# Substitutions in a minibinder against Klebsiella TolB

The target was the translocation protein TolB from Klebsiella.

Target sequence: MAFALSKTGSLNLYVMDLGSGQIRQVTNGRSNNTEPSWFPDSQNLAFTSDQAGRPQVYKVNINGGTPQRITWEGSQNQDADVSADGKTMVMVSSAGGQQHIAKQDLETGGVQVLSSTFFRRNAKSGT

Starting binder sequence: RRRRRRRLKRKARLLLKAAREAIEEGLIKDEEQREINEALADFAAIVLSRDDDDDDDKVTAEVAGYRIILTA

The predicted pose of the binder on its target:
């Protein structure tokens, strides 16, 4: 189970083992890290971070490592939902002051706009 | 919308059960982690008590000095 939590300052990601109730901090630092989505491997999270100045999607292994930025197109990307097969994700993407739903191929990095003028508050429309 | 609400409430039920059981069974030895588990149990109870609102894809609350966000 993944969630965002802040005691003071910025939000970071945490994971609870539902069997033991043990909680592990996954991200740290001064950026806001929110909106986690699991990869199907149960080892990696996609999440929204403002560490690059504007919201972008990053990937992190819950067992350690530095989060890696995985969105590079558009001015902002947020609220990613990783597909059940882990090969794509959908997200809210911004370009030119317009928000749209985009789909990214996680192997190639290619981005396809699914709705160019439609705002969806949440990119979690069902897979 | 009802599907997203059900996912949030399902997550909240799992969170509440896991946090409370771990506290009751004495599985949480670190004081800070126990505080977080207690805050999460209270947060989950808040989520479970909510009616359907416009916050159907995530819930934010401040509990015991923690700001917590659960995403559907």
């Amino acid at each position: 189970m993944a969630f965002a939590l802040s005691k003071t300052g910025s939000l970071n990601l945490y994971v609870m083992d539902l069997g033991s109730g043990q909680i592990r901090q996954v991200t740290n630092g001064r950026s806001n890290n929110t909106e986690p989505s699991w990869f199907p491997d149960s080892q990696n999270l996609a999440f929204t971070s403002d560490q690059a100045g504007r919201p972008q999607v990053y990937k992190v292994n819950i067992n350690g490592g530095t989060p890696q930025r995985i969105t590079w197109e558009g001015s902002q990307n947020q609220d990613a939902d990783v597909s059940a097969d882990g090969k794509t994700m959908v997200m809210v993407s911004s370009a030119g002051g317009q928000q749209h739903i985009a789909k990214q191929d996680l192997e190639t990095g290619g981005v396809q706009v699914l709705s160019s003028t439609f705002f969806r508050r949440n990119a979690k429309s069902g897979t | 919308r009802r599907r997203r609400r059900r996912r949030l409430k399902r997550k909240a039920r799992l969170l509440l059960k896991a946090a409370r059981e771990a506290i009751e069974e004495g599985l949480i030895k670190d004081e800070e982690q126990r505080e977080i588990n207690e805050a999460l149990a209270d947060f989950a109870a808040i989520v479970l008590s909510r009616d359907d609102d416009d916050d159907d894809d995530k819930v934010t609350a401040e509990v015991a000095g923690y700001r917590i966000i659960l995403t559907a």

None of these binders was made or assayed, and all structures and binding effects are computed predictions.

## 1. N37E

Asn37, in the binder's second helix, hydrogen-bonded to the backbone of target Gly21. N37E was expected to weaken the complex, so the starting design remained the parent sequence, the best so far. Glu37 only grazed Gly21 and Ile23, and several nearby contacts disappeared. It probably surrendered the hydrogen bond without compensating packing, while placing a charge beside a nonpolar patch.

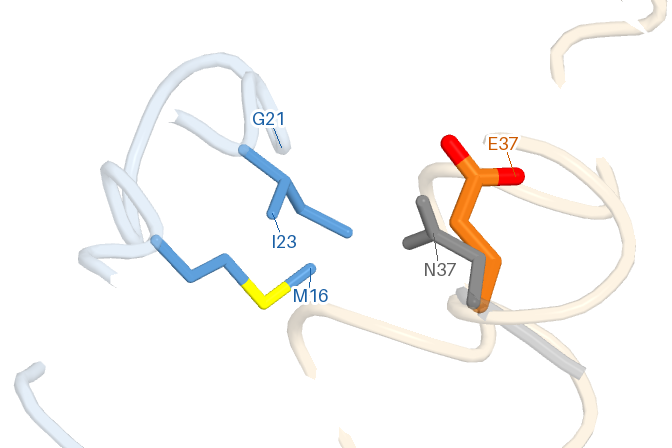
N37E beside target Met16, Gly21 and Ile23, with the old side chain gray, the new one orange and target residues blue, as in all close-ups. Dashes in these pictures mark polar contacts in a single prediction; the description keeps to bonds found in a majority of the models.

## 2. A19M+D57Q

Binder Ala19, in the first helix, scarcely reached target Met16, while loop residue Asp57 rested on target Asn122, near the like charge of Asp79. With A19M+D57Q, predicted binding got worse, and both swaps were dropped. Met19 packed against Met16, and Gln57 merely brushed Arg121. Lost packing on Asn122 may have outweighed relief from the repulsion, but neither swap was isolated.

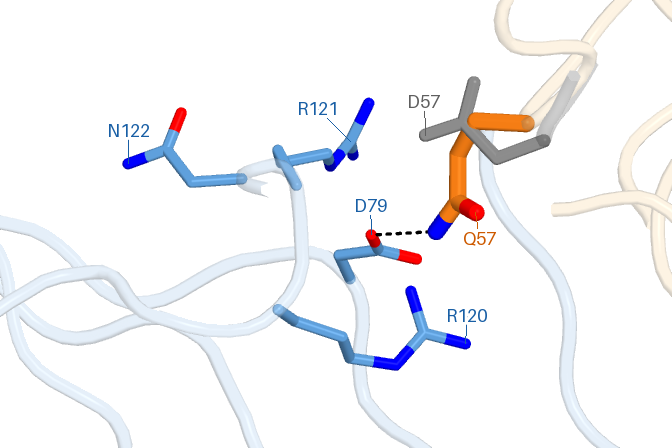
D57Q with target Asp79, Arg120, Arg121 and Asn122.

## 3. L15M+D57K

Binder Leu15, in the first helix, lay against target Met16, and Asp57 still faced target Asp79. The computed verdict on L15M+D57K was a gain, and this variant became the parent sequence. Met15 packed on target Met1 and Phe3, while Lys57 formed a salt bridge with Asp79. Turning repulsion into attraction plausibly helped, although the flexible methionine may also have contributed.

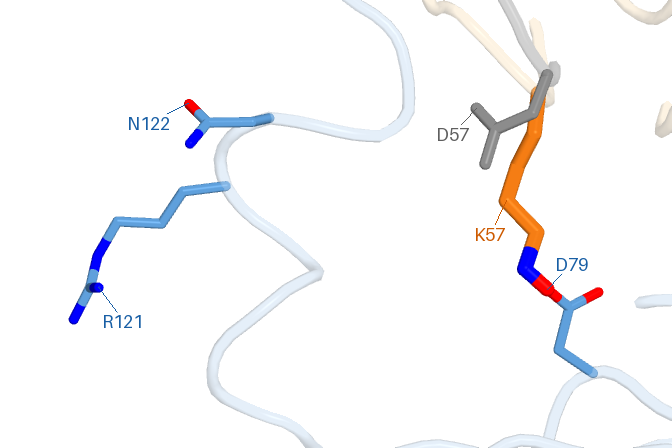
D57K with target Asp79, Arg121 and Asn122.

## 4. L40W+D55W

Binder Leu40, in the second helix, packed on target Phe3 and Ile23; loop residue Asp55 had no lasting contact in the parent sequence. L40W+D55W produced much weaker predicted binding and was discarded. Trp40 also reached target Met16, but binder Leu14 lost its hold on target Met1 and Leu18. Trp55 found no steady partner. The bulky ring at position 40 may have displaced neighbouring contacts.

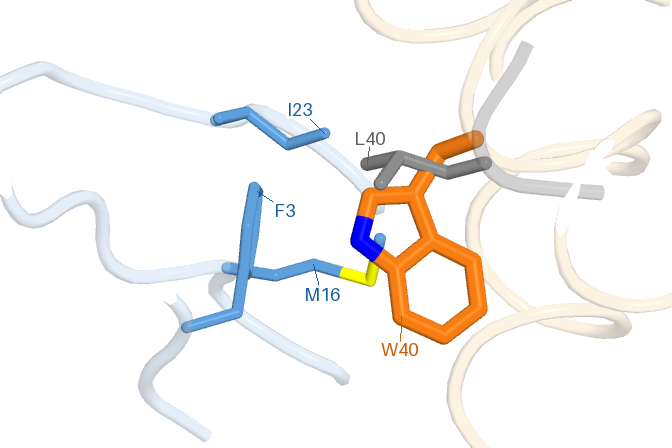
L40W with target Phe3, Met16 and Ile23.

## 5. R7F+Y66N

Binder Arg7, in the first helix, had no stable target contact, whereas Tyr66, in the second strand, lay across target Leu5 and Lys7. In the modelled complex, R7F+Y66N bound far less favorably than the parent sequence, which was retained. No reliable binding arrangement emerged, so new contacts could not be assigned. Small, polar asparagine may have failed to cover Leu5, though Phe7 could also have been responsible.

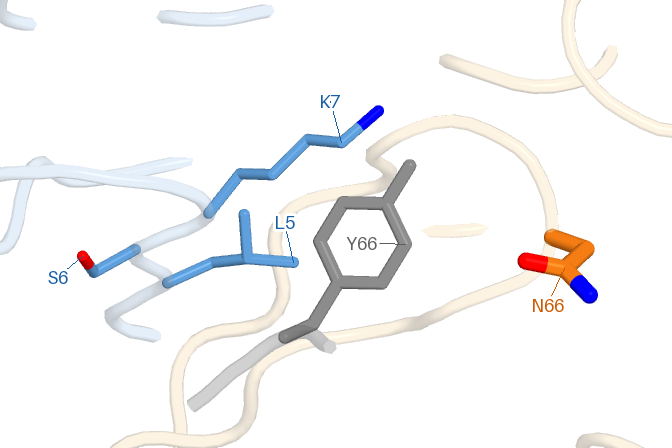
Y66N with target Leu5, Ser6 and Lys7, the variant overlaid on the parent sequence's pose.

## 6. L27I+L40E

The backbone of binder loop residue Leu27 hydrogen-bonded to target Gln22, and Leu40 covered target Phe3 and Ile23. The model indicated that L27I+L40E greatly weakened the interface, and neither swap was kept. Ile27 lost the hydrogen bond, while Glu40 sat against Phe3, Met16 and Ile23. Removing water from a carboxylate among such hydrophobic residues is costly and probably accounted for part of the loss.

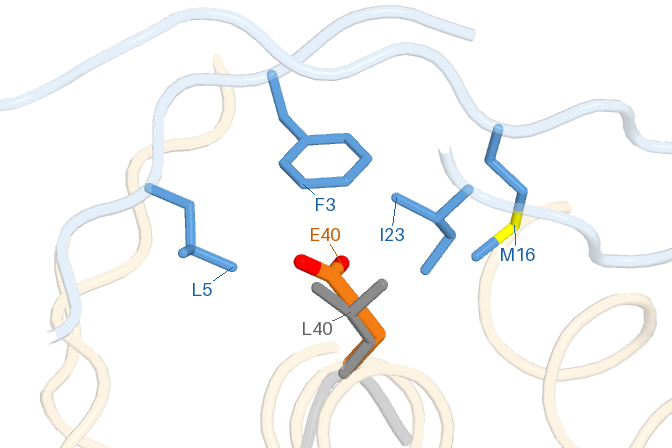
L40E with target Phe3, Leu5, Met16 and Ile23.

## 7. D55S+I68V

Binder Asp55 lacked a steady partner, and Ile68, in the second strand, packed on target Leu5. D55S+I68V was expected to leave the complex about as stable as before and was not adopted. Ser55 remained unengaged, and the shorter Val68 only skimmed Phe3, Ala4 and Leu5. Valine suits a strand, which may explain why reduced packing was tolerated.

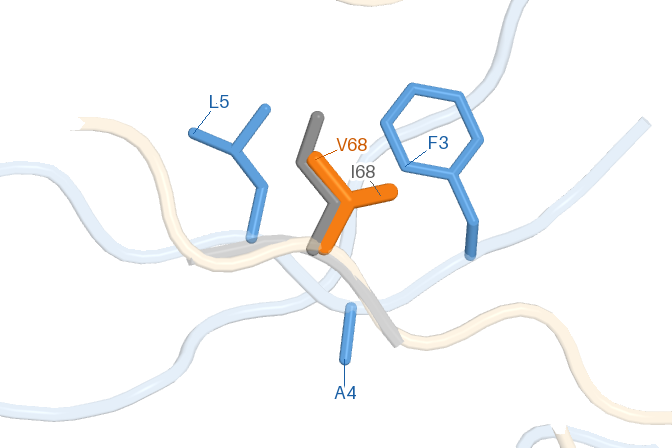
I68V with target Phe3, Ala4 and Leu5.

## 8. N37L

Binder Asn37 retained its hydrogen bond to the backbone of target Gly21. With N37L, predicted binding stayed about where it was, as did the parent sequence. Leu37 packed on target Ile23, and binder Met15 and Ala18 gained contact with target Met16. Nonpolar packing apparently offset the lost hydrogen bonds to Gly21 and, from binder Leu27, to Gln22, a trade that glutamate had not offered.

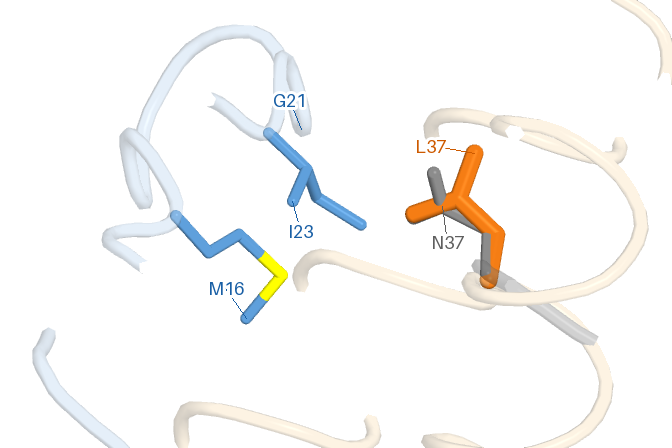
N37L with target Met16, Gly21 and Ile23.

## 9. K11R+I69P

Binder Lys11, in the first helix, rested on target Met1. Ile69, in the second strand, paired backbone to backbone with target Ala4 and touched Leu11. The computed verdict on K11R+I69P was a large loss, and the pair was rejected. Arg11 added a hydrogen bond to the backbone of target Ala2, but Pro69 lost the pairing with Ala4. Proline lacks an amide hydrogen, making disrupted strand pairing the likelier cause.

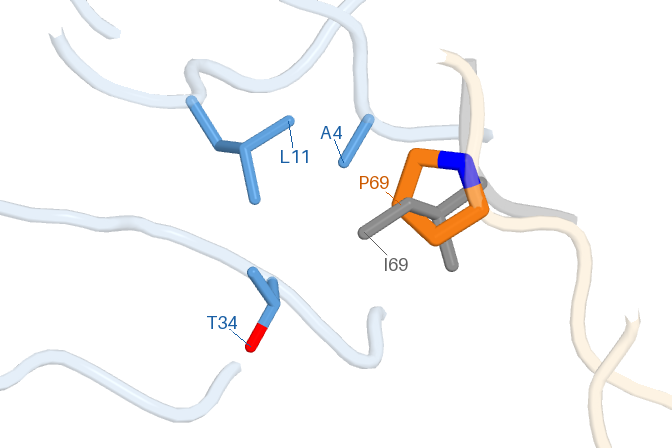
I69P with target Ala4, Leu11 and Thr34.

## 10. A19V

Binder Ala19 lay just at the edge of target Met16. A19V produced essentially unaltered predicted binding and was not carried forward. Val19 still hardly touched Met16, while binder Met15 shifted from target Phe3 to Met16. Position 19 seemed too peripheral for this modest enlargement to matter.

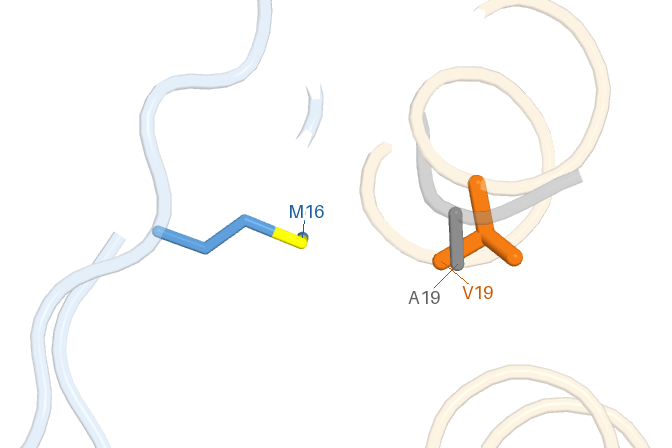
A19V with target Met16.

## 11. A18E+A22R

In the binder's first helix, Ala18 packed on target Leu18, and Ala22 lightly touched Ser20 and Gly21. In the modelled complex, A18E+A22R bound far less favorably than the parent sequence and was set aside. Glu18 lay against Met16 and Leu18, and Arg22 hydrogen-bonded to the Ser20 backbone, but binder Leu27 and Asn37 lost their hydrogen bonds. The long, charged side chains probably fitted this close, largely nonpolar surface poorly.

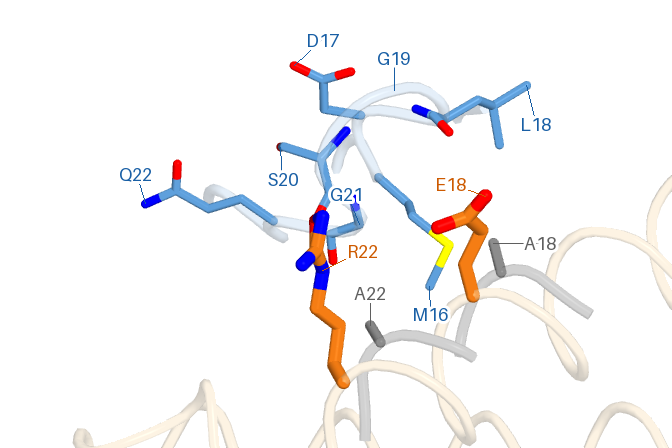
A18E+A22R with the target segment from Met16 to Gln22.

## 12. N37F+K57D

Binder Asn37 bonded to the backbone of target Gly21, and Lys57 paired with target Asp79. The model indicated that N37F+K57D greatly weakened the interface, so the parent sequence stood. Phe37 packed on Gly21 and Ile23, but binder Gln33 lost its hydrogen bond to Ile23, and Ile36 its packing there. Asp57 again faced a like charge. Crowding and restored repulsion may both have contributed.

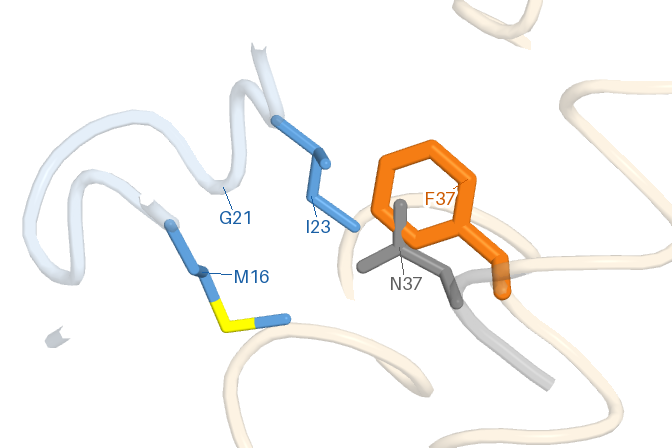
N37F with target Met16, Gly21 and Ile23.

## 13. Y66L+I68Y

Binder Tyr66 covered target Leu5 and Lys7, and Ile68 also touched Leu5. Y66L+I68Y was expected to weaken the complex greatly and was not retained. Leu66 kept the same partners and Tyr68 added Phe3, yet binder Gln33 and Ile36 lost their hydrogen bond and packing, respectively, with target Ile23. Moving the aromatic bulk along the strand may have dislodged the second helix.

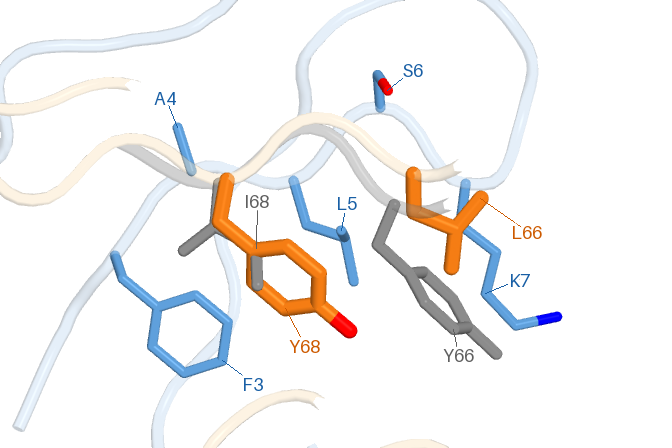
Y66L+I68Y with the target segment from Phe3 to Lys7.

## 14. K11V

Binder Lys11 packed against target Met1. With K11V, predicted binding got worse, and lysine was kept. Val11 still touched Met1, but binder Leu14 no longer did, and Leu27 lost its hydrogen bond to target Gln22. Both contacts had also vanished in N37L without penalty, so valine's shorter reach or poorer fit to a helix may have mattered more.

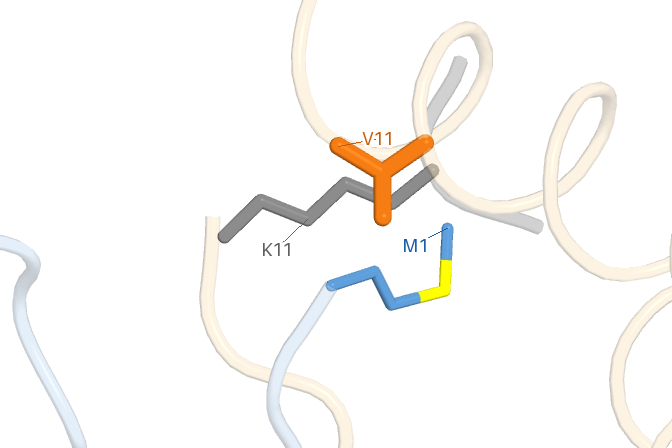
K11V with target Met1.

## 15. R4N

Binder Arg4, early in the first helix, only brushed target Lys124. The computed verdict on R4N was a gain, and the variant became the parent sequence. Asn4 made no persistent target contact, so new contacts did not explain the result. Removing a positive charge near Lys124 may have eased repulsion.

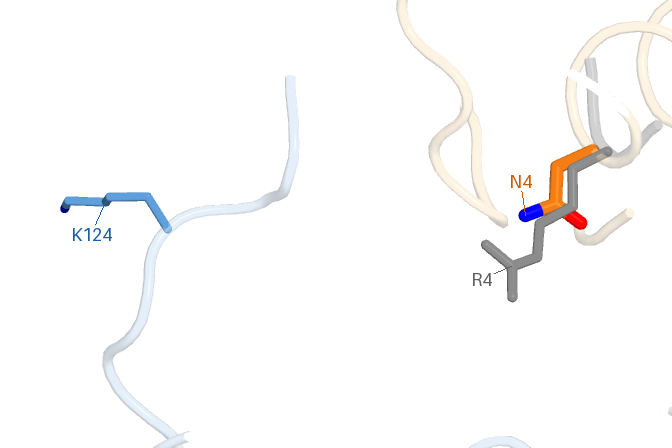
R4N with target Lys124.

## 16. T71N

Binder Thr71, in the second strand, packed on target Glu35. T71N produced little change in predicted binding, and threonine stayed. Asn71 only grazed Glu35 and Pro36, and binder Lys58 lost its salt bridge to Glu35, while binder Ala22 gained packing on target Gly21. The Glu35 contacts therefore seemed dispensable or readily offset.

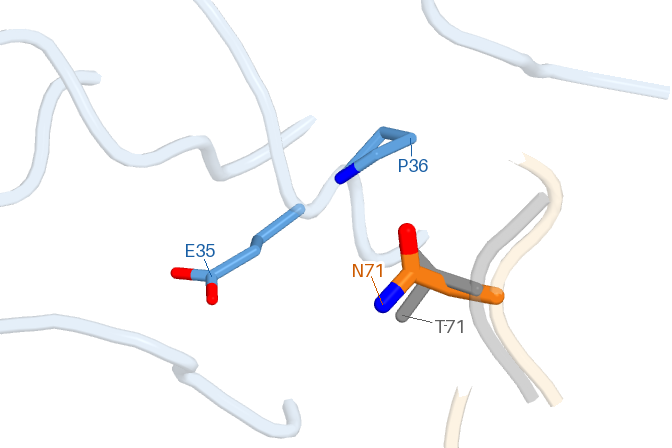
T71N with target Glu35 and Pro36.

## Final design and target preferences

The best design carried R4N+L15M+D57K. It was predicted to bind far better than the starting sequence, with a confidently modelled interface.

Final binder sequence: RRRNRRRLKRKARLMLKAAREAIEEGLIKDEEQREINEALADFAAIVLSRDDDDDDKKVTAEVAGYRIILTA

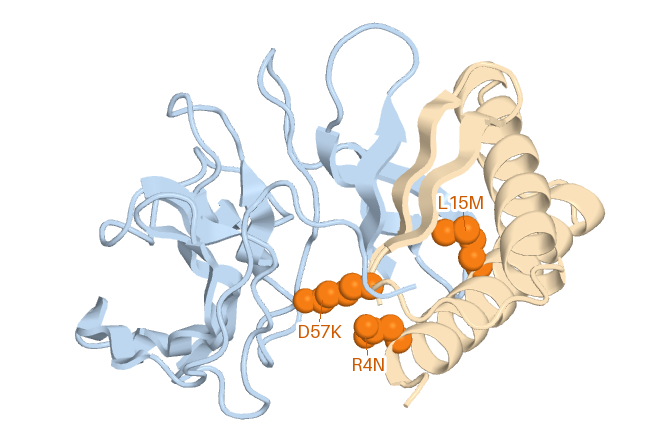
The final complex, with the target pale blue, the binder pale orange and the side chains that differ from the start as orange spheres.

The predictions favored a binder strand paired through Arg67 and Ile69 with the backbone of target Ser6 and Ala4. Tyr66 and a branched aliphatic residue at position 68 covered target Leu5. Variants with proline at 69, asparagine at 66 or the aromatic ring moved to 68 fared poorly, though each carried a second swap.

On the helices, the predictions favored small or medium nonpolar side chains at binder positions 14, 15, 18, 36 and 40, against target Met1, Phe3, Met16, Leu18 and Ile23. Lysine was preferred to valine at position 11. Gln33 and Asn37 bonded to exposed target backbone, although leucine served about equally at 37. Acidic residues at 18, 37 or 40, arginine at 22 and large rings at 37 or 40 appeared only in weaker variants, mostly alongside other swaps.

At the edges, the predictions favored charge complementarity: lysine at binder position 57 opposite target Asp79, and a neutral residue at position 4 near target Lys124. Added contacts alone did not ensure better predicted binding, particularly when established ones were displaced.